The target is the TonB C-terminal domain-containing protein from Pacificimonas flava.

Target sequence: MLMVAPAVLAWAGPVKAAWRERAVSHIVSHQVMPRSAELRGVSCRTNLTITVDGNGLVTRYDVAPRCSSDILARATDDLMLTLPQFPPPPQRKGGTAVLPISWPPTG

Starting minibinder sequence: MNSFFAKLMAALNEEEQFEAFLAEARANGMKISEEQGRAIFRLLRQKYAGLSPERFFEEVEAFIERIREQ

Here is the predicted structure of the unmutated complex.
């Protein structure tokens, strides 16, 4: 009989990687580089740890390390607080992922 | 003294606070469902954990203002 539930395998290897790529694209497509950060020439590369539910709604996030620019640190928080839902995760099973974030955004 | 919004919100119970937050966010152009609104409100609570209720709602007001200006 079928002993392993499909949900247990929802985050395995290639499926998780594909979702992560779409999640990064979702972030990049909504990033707006603050004008004040552009004028000052500041940048940041950091990691976003997110938890999403089965519909892709963010239920928790953490950014580490914090951007040294307060402008970009605030922009990161404002992005996460307004970002439309992510694409539904594999098997619509919620989980946690680590996504790279860059300011300025890069493809 | 300068944040009438924050003083009013701090006096409300939790469900009233959420309802007022959602109404204010929508009035300022956020097109969000109740489910999305609760998630955003929870994330704001996490971000500003440790602030007094009045200070928390000062930050919420500032957040809504920043979104309105986008």
């Amino acid at each position: 009989m079928l002993m392993v539930a499909p949900a247990v395998l929802a985050w395995a290897g290639p499926v998780k990687a594909a979702w992560r790529e779409r999640a990064v694209s979702h972030i990049v497509s909504h990033q707006v580089m603050p004008r004040s950060a552009e004028l000052r020439g500041v940048s940041c590369r950091t990691n976003l740890t997110i938890t999403v539910d089965g519909n892709g709604l963010v239920t928790r996030y953490d950014v580490a390390p914090r951007c040294s620019s307060d402008i970009l640190a605030r922009a990161t928080d404002d992005l996460m607080l307004t970002l439309p839902q992510f694409p539904p995760p594999p098997q619509r099973k919620g989980g946690t992922a680590v996504l790279p974030i860059s300011w300025p955004p890069t493809g | 003294m300068n944040s009438f919004f924050a003083k009013l919100m701090a006096a409300l119970n939790e469900e009233e606070q959420f309802e007022a937050f959602l109404a204010e966010a929508r009035a300022n152009g956020m097109k969000i469902s109740e489910e999305q609104g609760r998630a955003i409100f929870r994330l704001l609570r996490q971000k500003y954990a440790g602030l007094s209720p009045e200070r928390f709602f000062e930050e919420v007001e500032a957040f809504i203002e920043r979104i309105r200006e986008q």

Every structure and binding outcome here is a computed prediction, with no affinity measurement behind it.

## Candidate 1: E16Q

What does E16Q do in the binder's second helix? Computed binding stays about level with the reference, the best design so far, which for now is the starting sequence. Neither glutamate nor glutamine makes steady contact with the target, so removing this charge seems to matter little. The replacement is not kept.

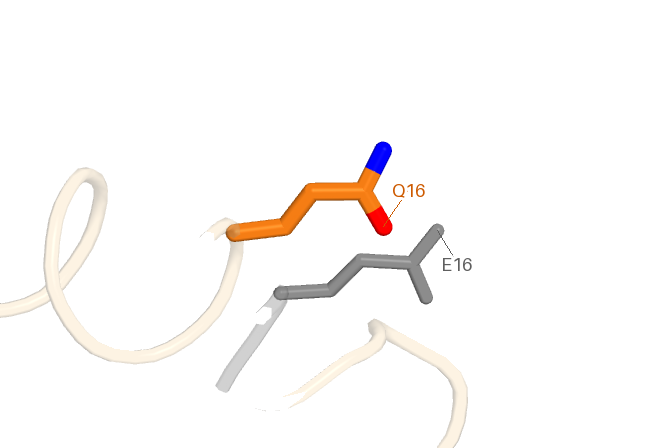
E16Q, with no target residue near enough to draw; close-ups show the old side chain in gray, the new one in orange and target residues in blue. These views use one predicted model apiece and draw its polar contacts as dashes; the text follows the consensus of the predictions, so the two can differ.

## Candidate 2: L43Y

How does the binder's third helix take L43Y? It is predicted to bind far worse. In the reference, L43 rests against the target's V58, R60, Y61 and L81, spanning a strand and a helix. With tyrosine, the binder cannot be placed reliably. The larger, hydroxyl-tipped ring probably does not fit that space, and L43 stays.

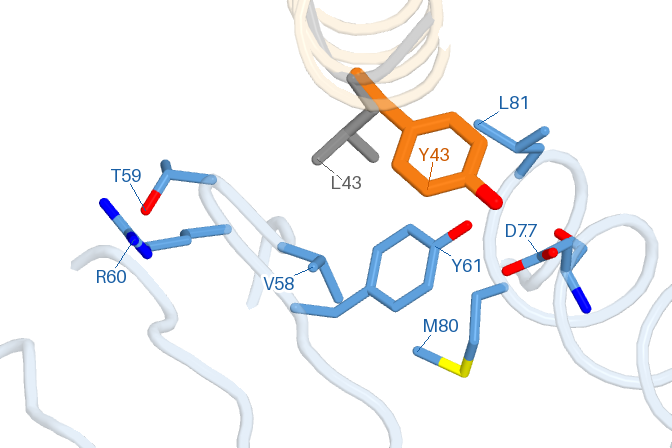
L43Y laid onto the reference pose, with target residues including V58, R60, Y61 and L81.

## Candidate 3: L43Y/R66A

What if L43Y comes with R66A, in the binder's fourth helix? Computed binding again falls far below the reference, and the pose is uncertain. Alanine cannot reproduce R66's salt bridge to the target's D78 or its packing against the target's R74. Since L43Y alone already causes a large predicted loss, this discarded pair says little about R66A.

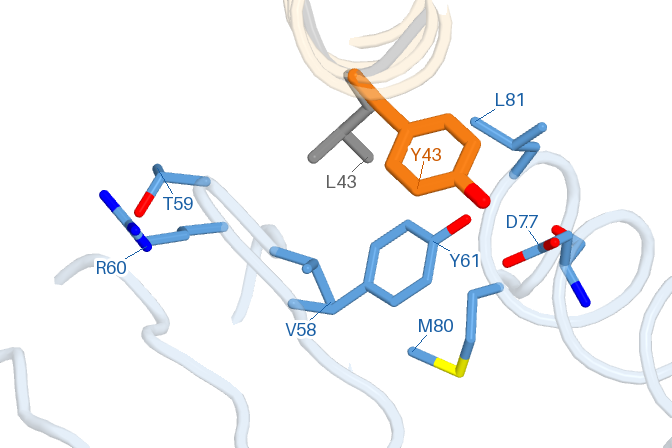
L43Y laid onto the reference pose, near the target's V58, R60, Y61 and L81.

## Candidate 4: L43H/L44I

What happens with L43H/L44I, at adjacent positions in the third helix? The pair is predicted to diminish binding greatly and is dropped. Both original leucines touch the target's L81, while the variant has no dependable pose. Histidine brings a polar ring to a largely greasy patch, and isoleucine branches closer to the backbone. Either could be responsible.

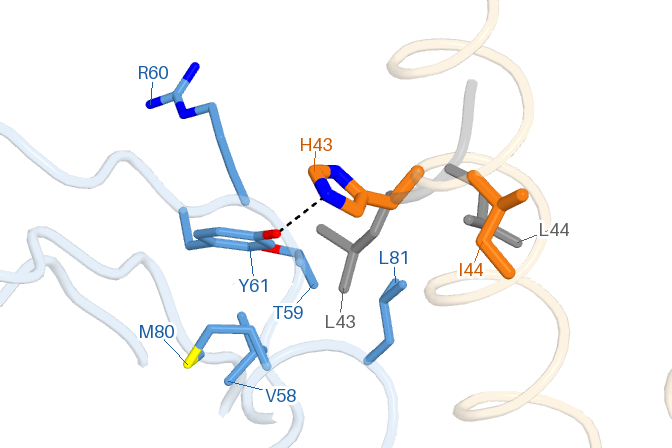
L43H/L44I, with target residues including V58, R60, Y61 and L81.

## Candidate 5: I40T

What comes of I40T, also in the third helix? Computed binding goes up by a large margin. I40 only grazes the target's L81, whereas T40 forms a hydrogen bond to that residue's backbone. The binder's Q36 also gains hydrogen bonds to the backbone of the target's L83 and Q85.

Threonine is branched like isoleucine, but it is smaller and carries a hydroxyl. That plausibly suits the end of the target's helix, where backbone groups can lack partners. This candidate becomes the reference.

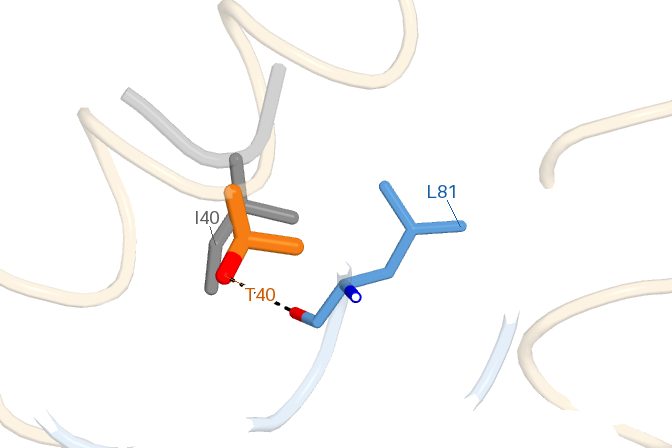
I40T beside the target's L81.

## Candidate 6: L44P/R66I

How does the new reference respond to L44P/R66I? The variant is predicted to bind much worse, with no trustworthy pose, and is set aside. Proline lacks the backbone NH that a helix needs and may distort the stretch where L44 meets the target's L81. Isoleucine cannot replace R66's salt bridge to the target's D78. The two effects cannot be separated here.

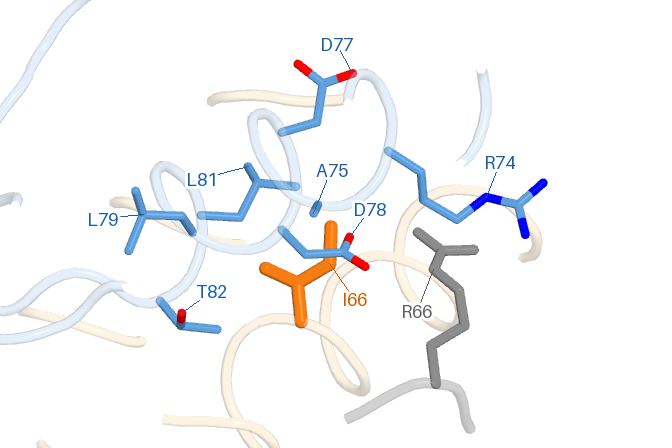
R66I laid onto the reference pose, with target residues including R74, D77, D78 and T82.

## Candidate 7: A11F/Q36R

What is the effect of A11F/Q36R, in the first and third helices? Computed binding goes down. Position 11 has no lasting target contact with either side chain. Q36 hydrogen-bonds to the backbone of the target's L83 and Q85, while R36 instead leans on the target's L57 and bonds to the backbone of T82. That exchange may be a poor one, though F11 could also disturb the binder's fold. Neither is kept.

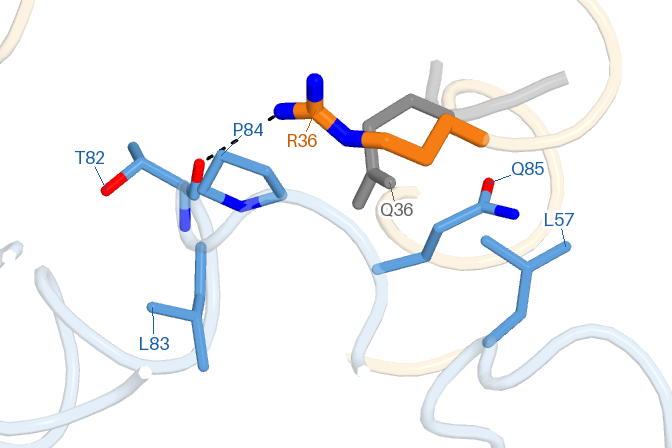
Q36R with the target's L57, T82, L83, P84 and Q85.

## Candidate 8: Q46L/R66K

Where does Q46L/R66K leave the binder? Predicted binding drops steeply, and no pose is convincing. Q46, in the third helix, hydrogen-bonds to the backbone of the target's T59, which a leucine side chain cannot do. Lysine keeps the charge of R66 but changes its reach and shape. Either change might account for the loss, and the reference stands.

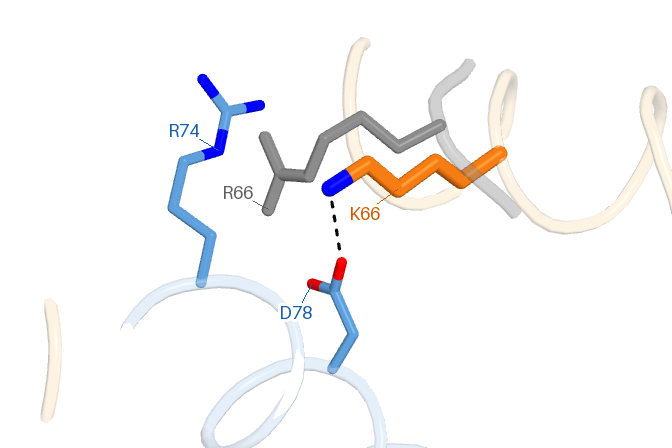
R66K with the target's R74 and D78.

## Candidate 9: R42F/Q46V

What about R42F/Q46V, a turn apart on the third helix? This candidate is predicted to bind worse and is not adopted. Position 42 only brushes the target's T59, before and after. V46 loses the hydrogen bond to that residue's backbone, and the binder's L43 slips off the target's R60, although Q36 gains contact with the target's P84. A looser hold on the strand is a likely explanation, but neither replacement is tested alone.

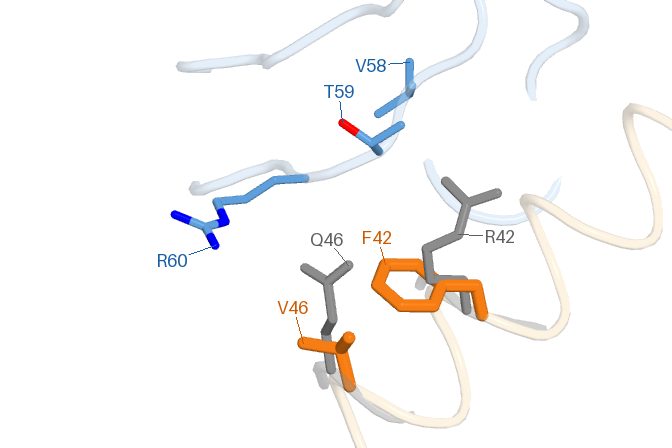
R42F/Q46V with the target's V58, T59 and R60.

## Candidate 10: L43I

What does L43I, a change of shape at equal size, bring? It is predicted to diminish binding. I43 still touches the target's V58, Y61 and L81, but trades R60 for T59. Hydrogen bonds from the binder's Q36 and Q46 to the backbone of the target's Q85 and T59, respectively, disappear.

New packing against the target's helix, from the binder's M30, T40 and F63, evidently does not compensate. The different branching seems to shift how the binder sits, so leucine remains.

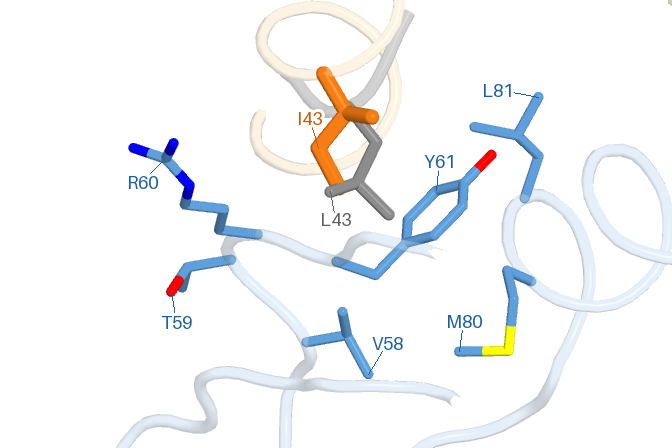
L43I with target residues including V58, T59, R60, Y61 and L81.

## Candidate 11: R66L

How does R66L fare on its own? Computed binding goes down sharply. L66 still touches the target's D78, but the salt bridge is gone, as is the packing against the target's R74. Removing the close approach of two positive charges might be expected to help, yet the lost contacts appear to matter more. Arginine stays.

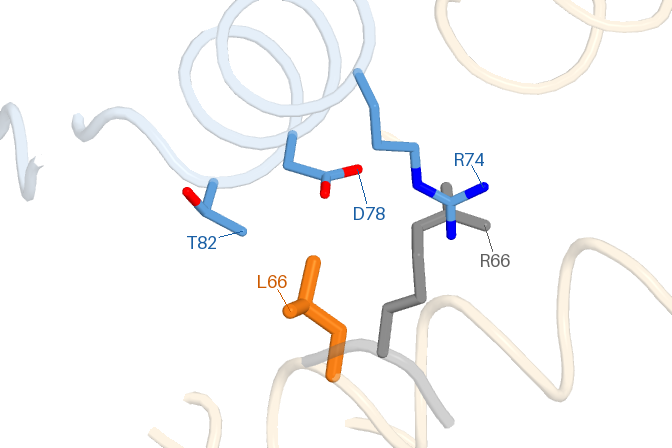
R66L with the target's R74, D78 and T82.

## Candidate 12: R66K

And what of R66K alone, which preserves the charge? It too is predicted to bind far worse and is dropped. K66 keeps a salt bridge to the target's D78, and the binder's M30 gains contact with the target's T82, so the contacts only partly explain such a large loss.

Like leucine, however, lysine does not pack against the target's R74. Arginine's flat guanidinium group can stack on another arginine while pairing with a carboxylate, and this position may need both abilities.

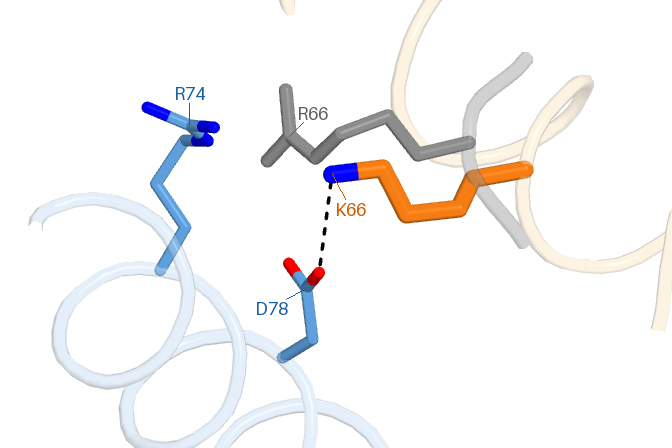
R66K on its own, beside the target's R74 and D78.

## Candidate 13: I67Q

What changes with I67Q, next door in the fourth helix? Predicted binding is essentially unchanged. Glutamine rests on the target's T82 just as isoleucine does, suggesting that this contact does not require a strictly hydrophobic side chain. The reference keeps I67.

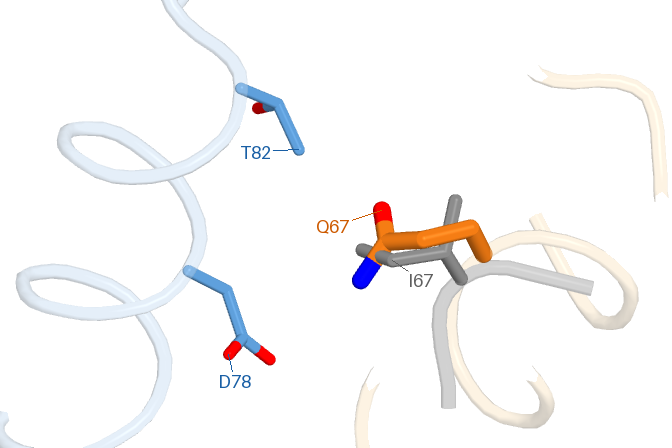
I67Q with the target's D78 and T82.

## Candidate 14: L43A

What happens when L43A shortens the side chain to a methyl group? The binder is predicted to bind much worse and has no reliable pose. Alanine suits helices but probably cannot fill the space among the target's V58, R60, Y61 and L81. With larger, smaller and differently branched side chains all losing computed binding, the site appears to select for leucine's shape. L43 is retained.

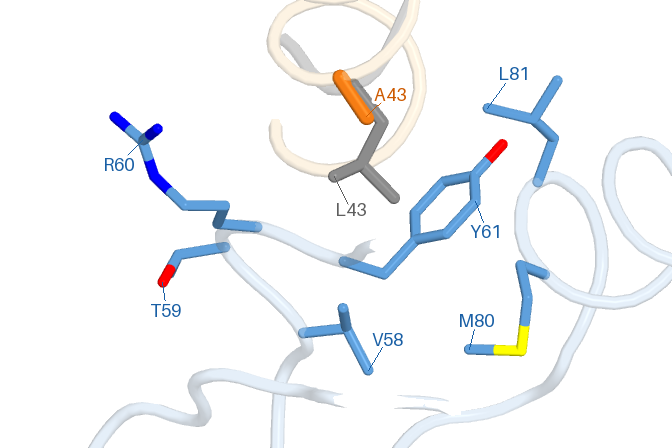
L43A with target residues including V58, R60, Y61 and L81.

## Candidate 15: I32L/Q36E

What follows from I32L/Q36E, in a binder loop and the third helix after it? The pair is predicted to boost binding. I32 has no steady target contact, while L32 lightly touches the target from L81 through P84. E36 gives up Q36's hydrogen bond to the backbone of the target's L83, keeps one to the backbone of Q85, and packs against L57 and P84. The binder's T40 also settles against the target's L81.

A snugger fit around the end of the target's helix may explain the gain, though neither replacement can be credited alone. Both enter the new reference.

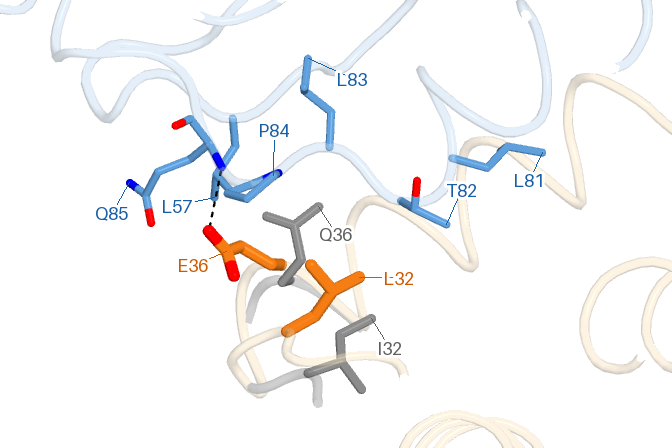
I32L/Q36E with the target's L57 and its stretch from L81 to Q85.

## Candidate 16: L44W/R66W

How do two tryptophans, L44W/R66W, affect the interface? Computed binding falls a long way, and the binder's placement becomes uncertain. W44 may be too bulky for the spot where leucine meets the target's L81, and W66 cannot form a salt bridge to the target's D78. Other replacements of R66 are costly by themselves, so this says little about position 44. Neither is carried forward.

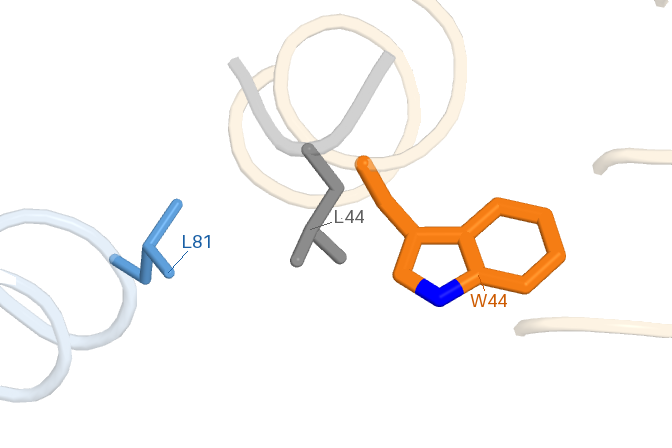
L44W laid onto the reference pose, beside the target's L81.

## Candidate 17: E36L/F63W

What is the result of E36L/F63W, in the third and fourth helices? It is predicted to diminish binding substantially and is not kept. L36 loses the hydrogen bond to the backbone of the target's Q85 and only skims L57, L83 and P84. W63 still touches the target's L81 and T82, but no longer D78.

The binder's A39 also leaves the target's L57, and its T40 and L43 stop packing on the target's L81. The larger ring may prop the surfaces apart, or the lost hydrogen bond may let the third helix drift.

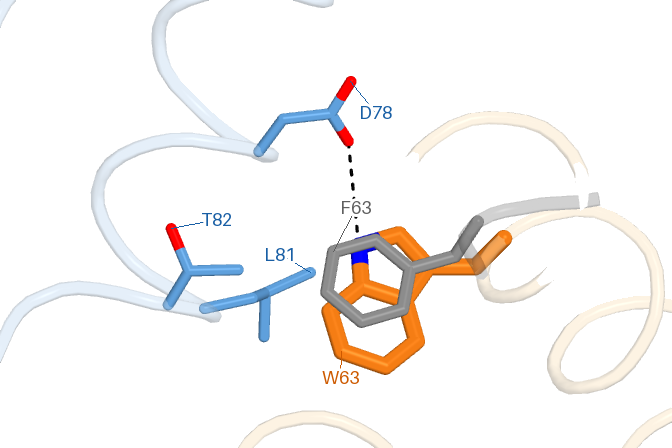
F63W with the target's D78, L81 and T82.

## Candidate 18: A20V

What does A20V do in the second helix? Computed binding holds about steady. Neither alanine nor valine has a persistent target contact, so the added bulk appears to leave the interface alone. The reference is unchanged.

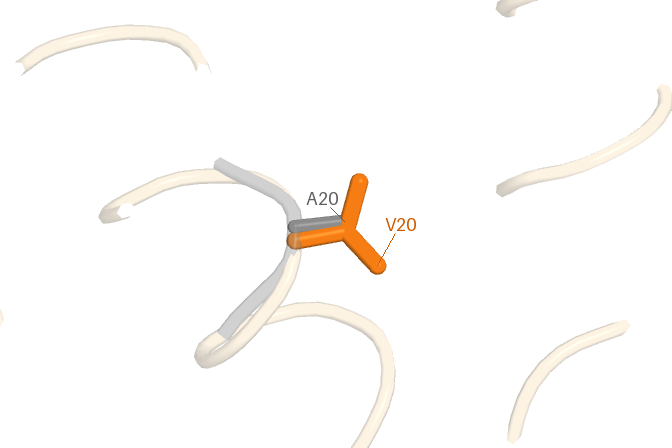
A20V, with no target residue near enough to draw.

## What this target wants from a binder

The best design is candidate 15, which carries I32L/Q36E/I40T. It is predicted to bind far better than the starting design, with a confidently modelled interface.

Final sequence: MNSFFAKLMAALNEEEQFEAFLAEARANGMKLSEEEGRATFRLLRQKYAGLSPERFFEEVEAFIERIREQ

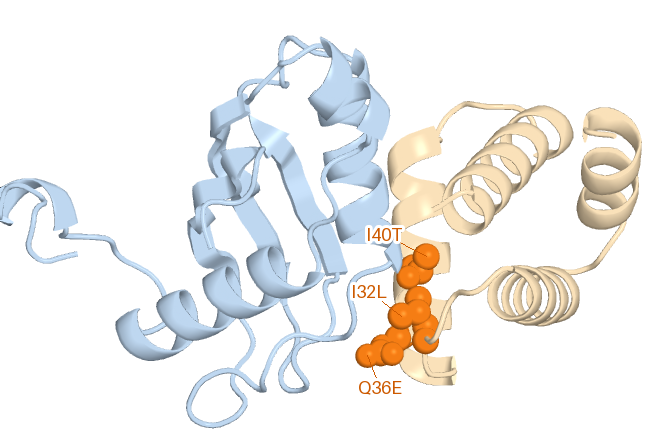
The whole final complex, with the target in pale blue, the binder in pale orange and side chains that differ from the start as orange spheres.

The predictions favor a hydrophobic center around the target's L81, supplied by the binder's L43, L44 and F63, with A39 resting on the target's L57. Leucine is preferred at position 43 over every alternative tried. The evidence for L44 and F63 is weaker, since they change only in pairs.

Around that center, the predictions favor polar side chains that reach the target's backbone: the binder's T40 to L81, E36 to Q85 and Q46 to T59. T40 has the clearest support, while E36 is favored in combination with L32. Along the target's helix, the binder's R66 pairs with D78 and packs on R74, a role that even lysine does not fill. The binder's K47 forms a salt bridge with the target's D77, though it is never varied.

The modelled results argue against reshaping position 43 or replacing R66, and more tentatively against hydrophobic side chains at 36 and 46, or proline and tryptophan at the interface. Binder positions 16, 20 and 67 tolerate the replacements tried, with no clear gain in predicted binding.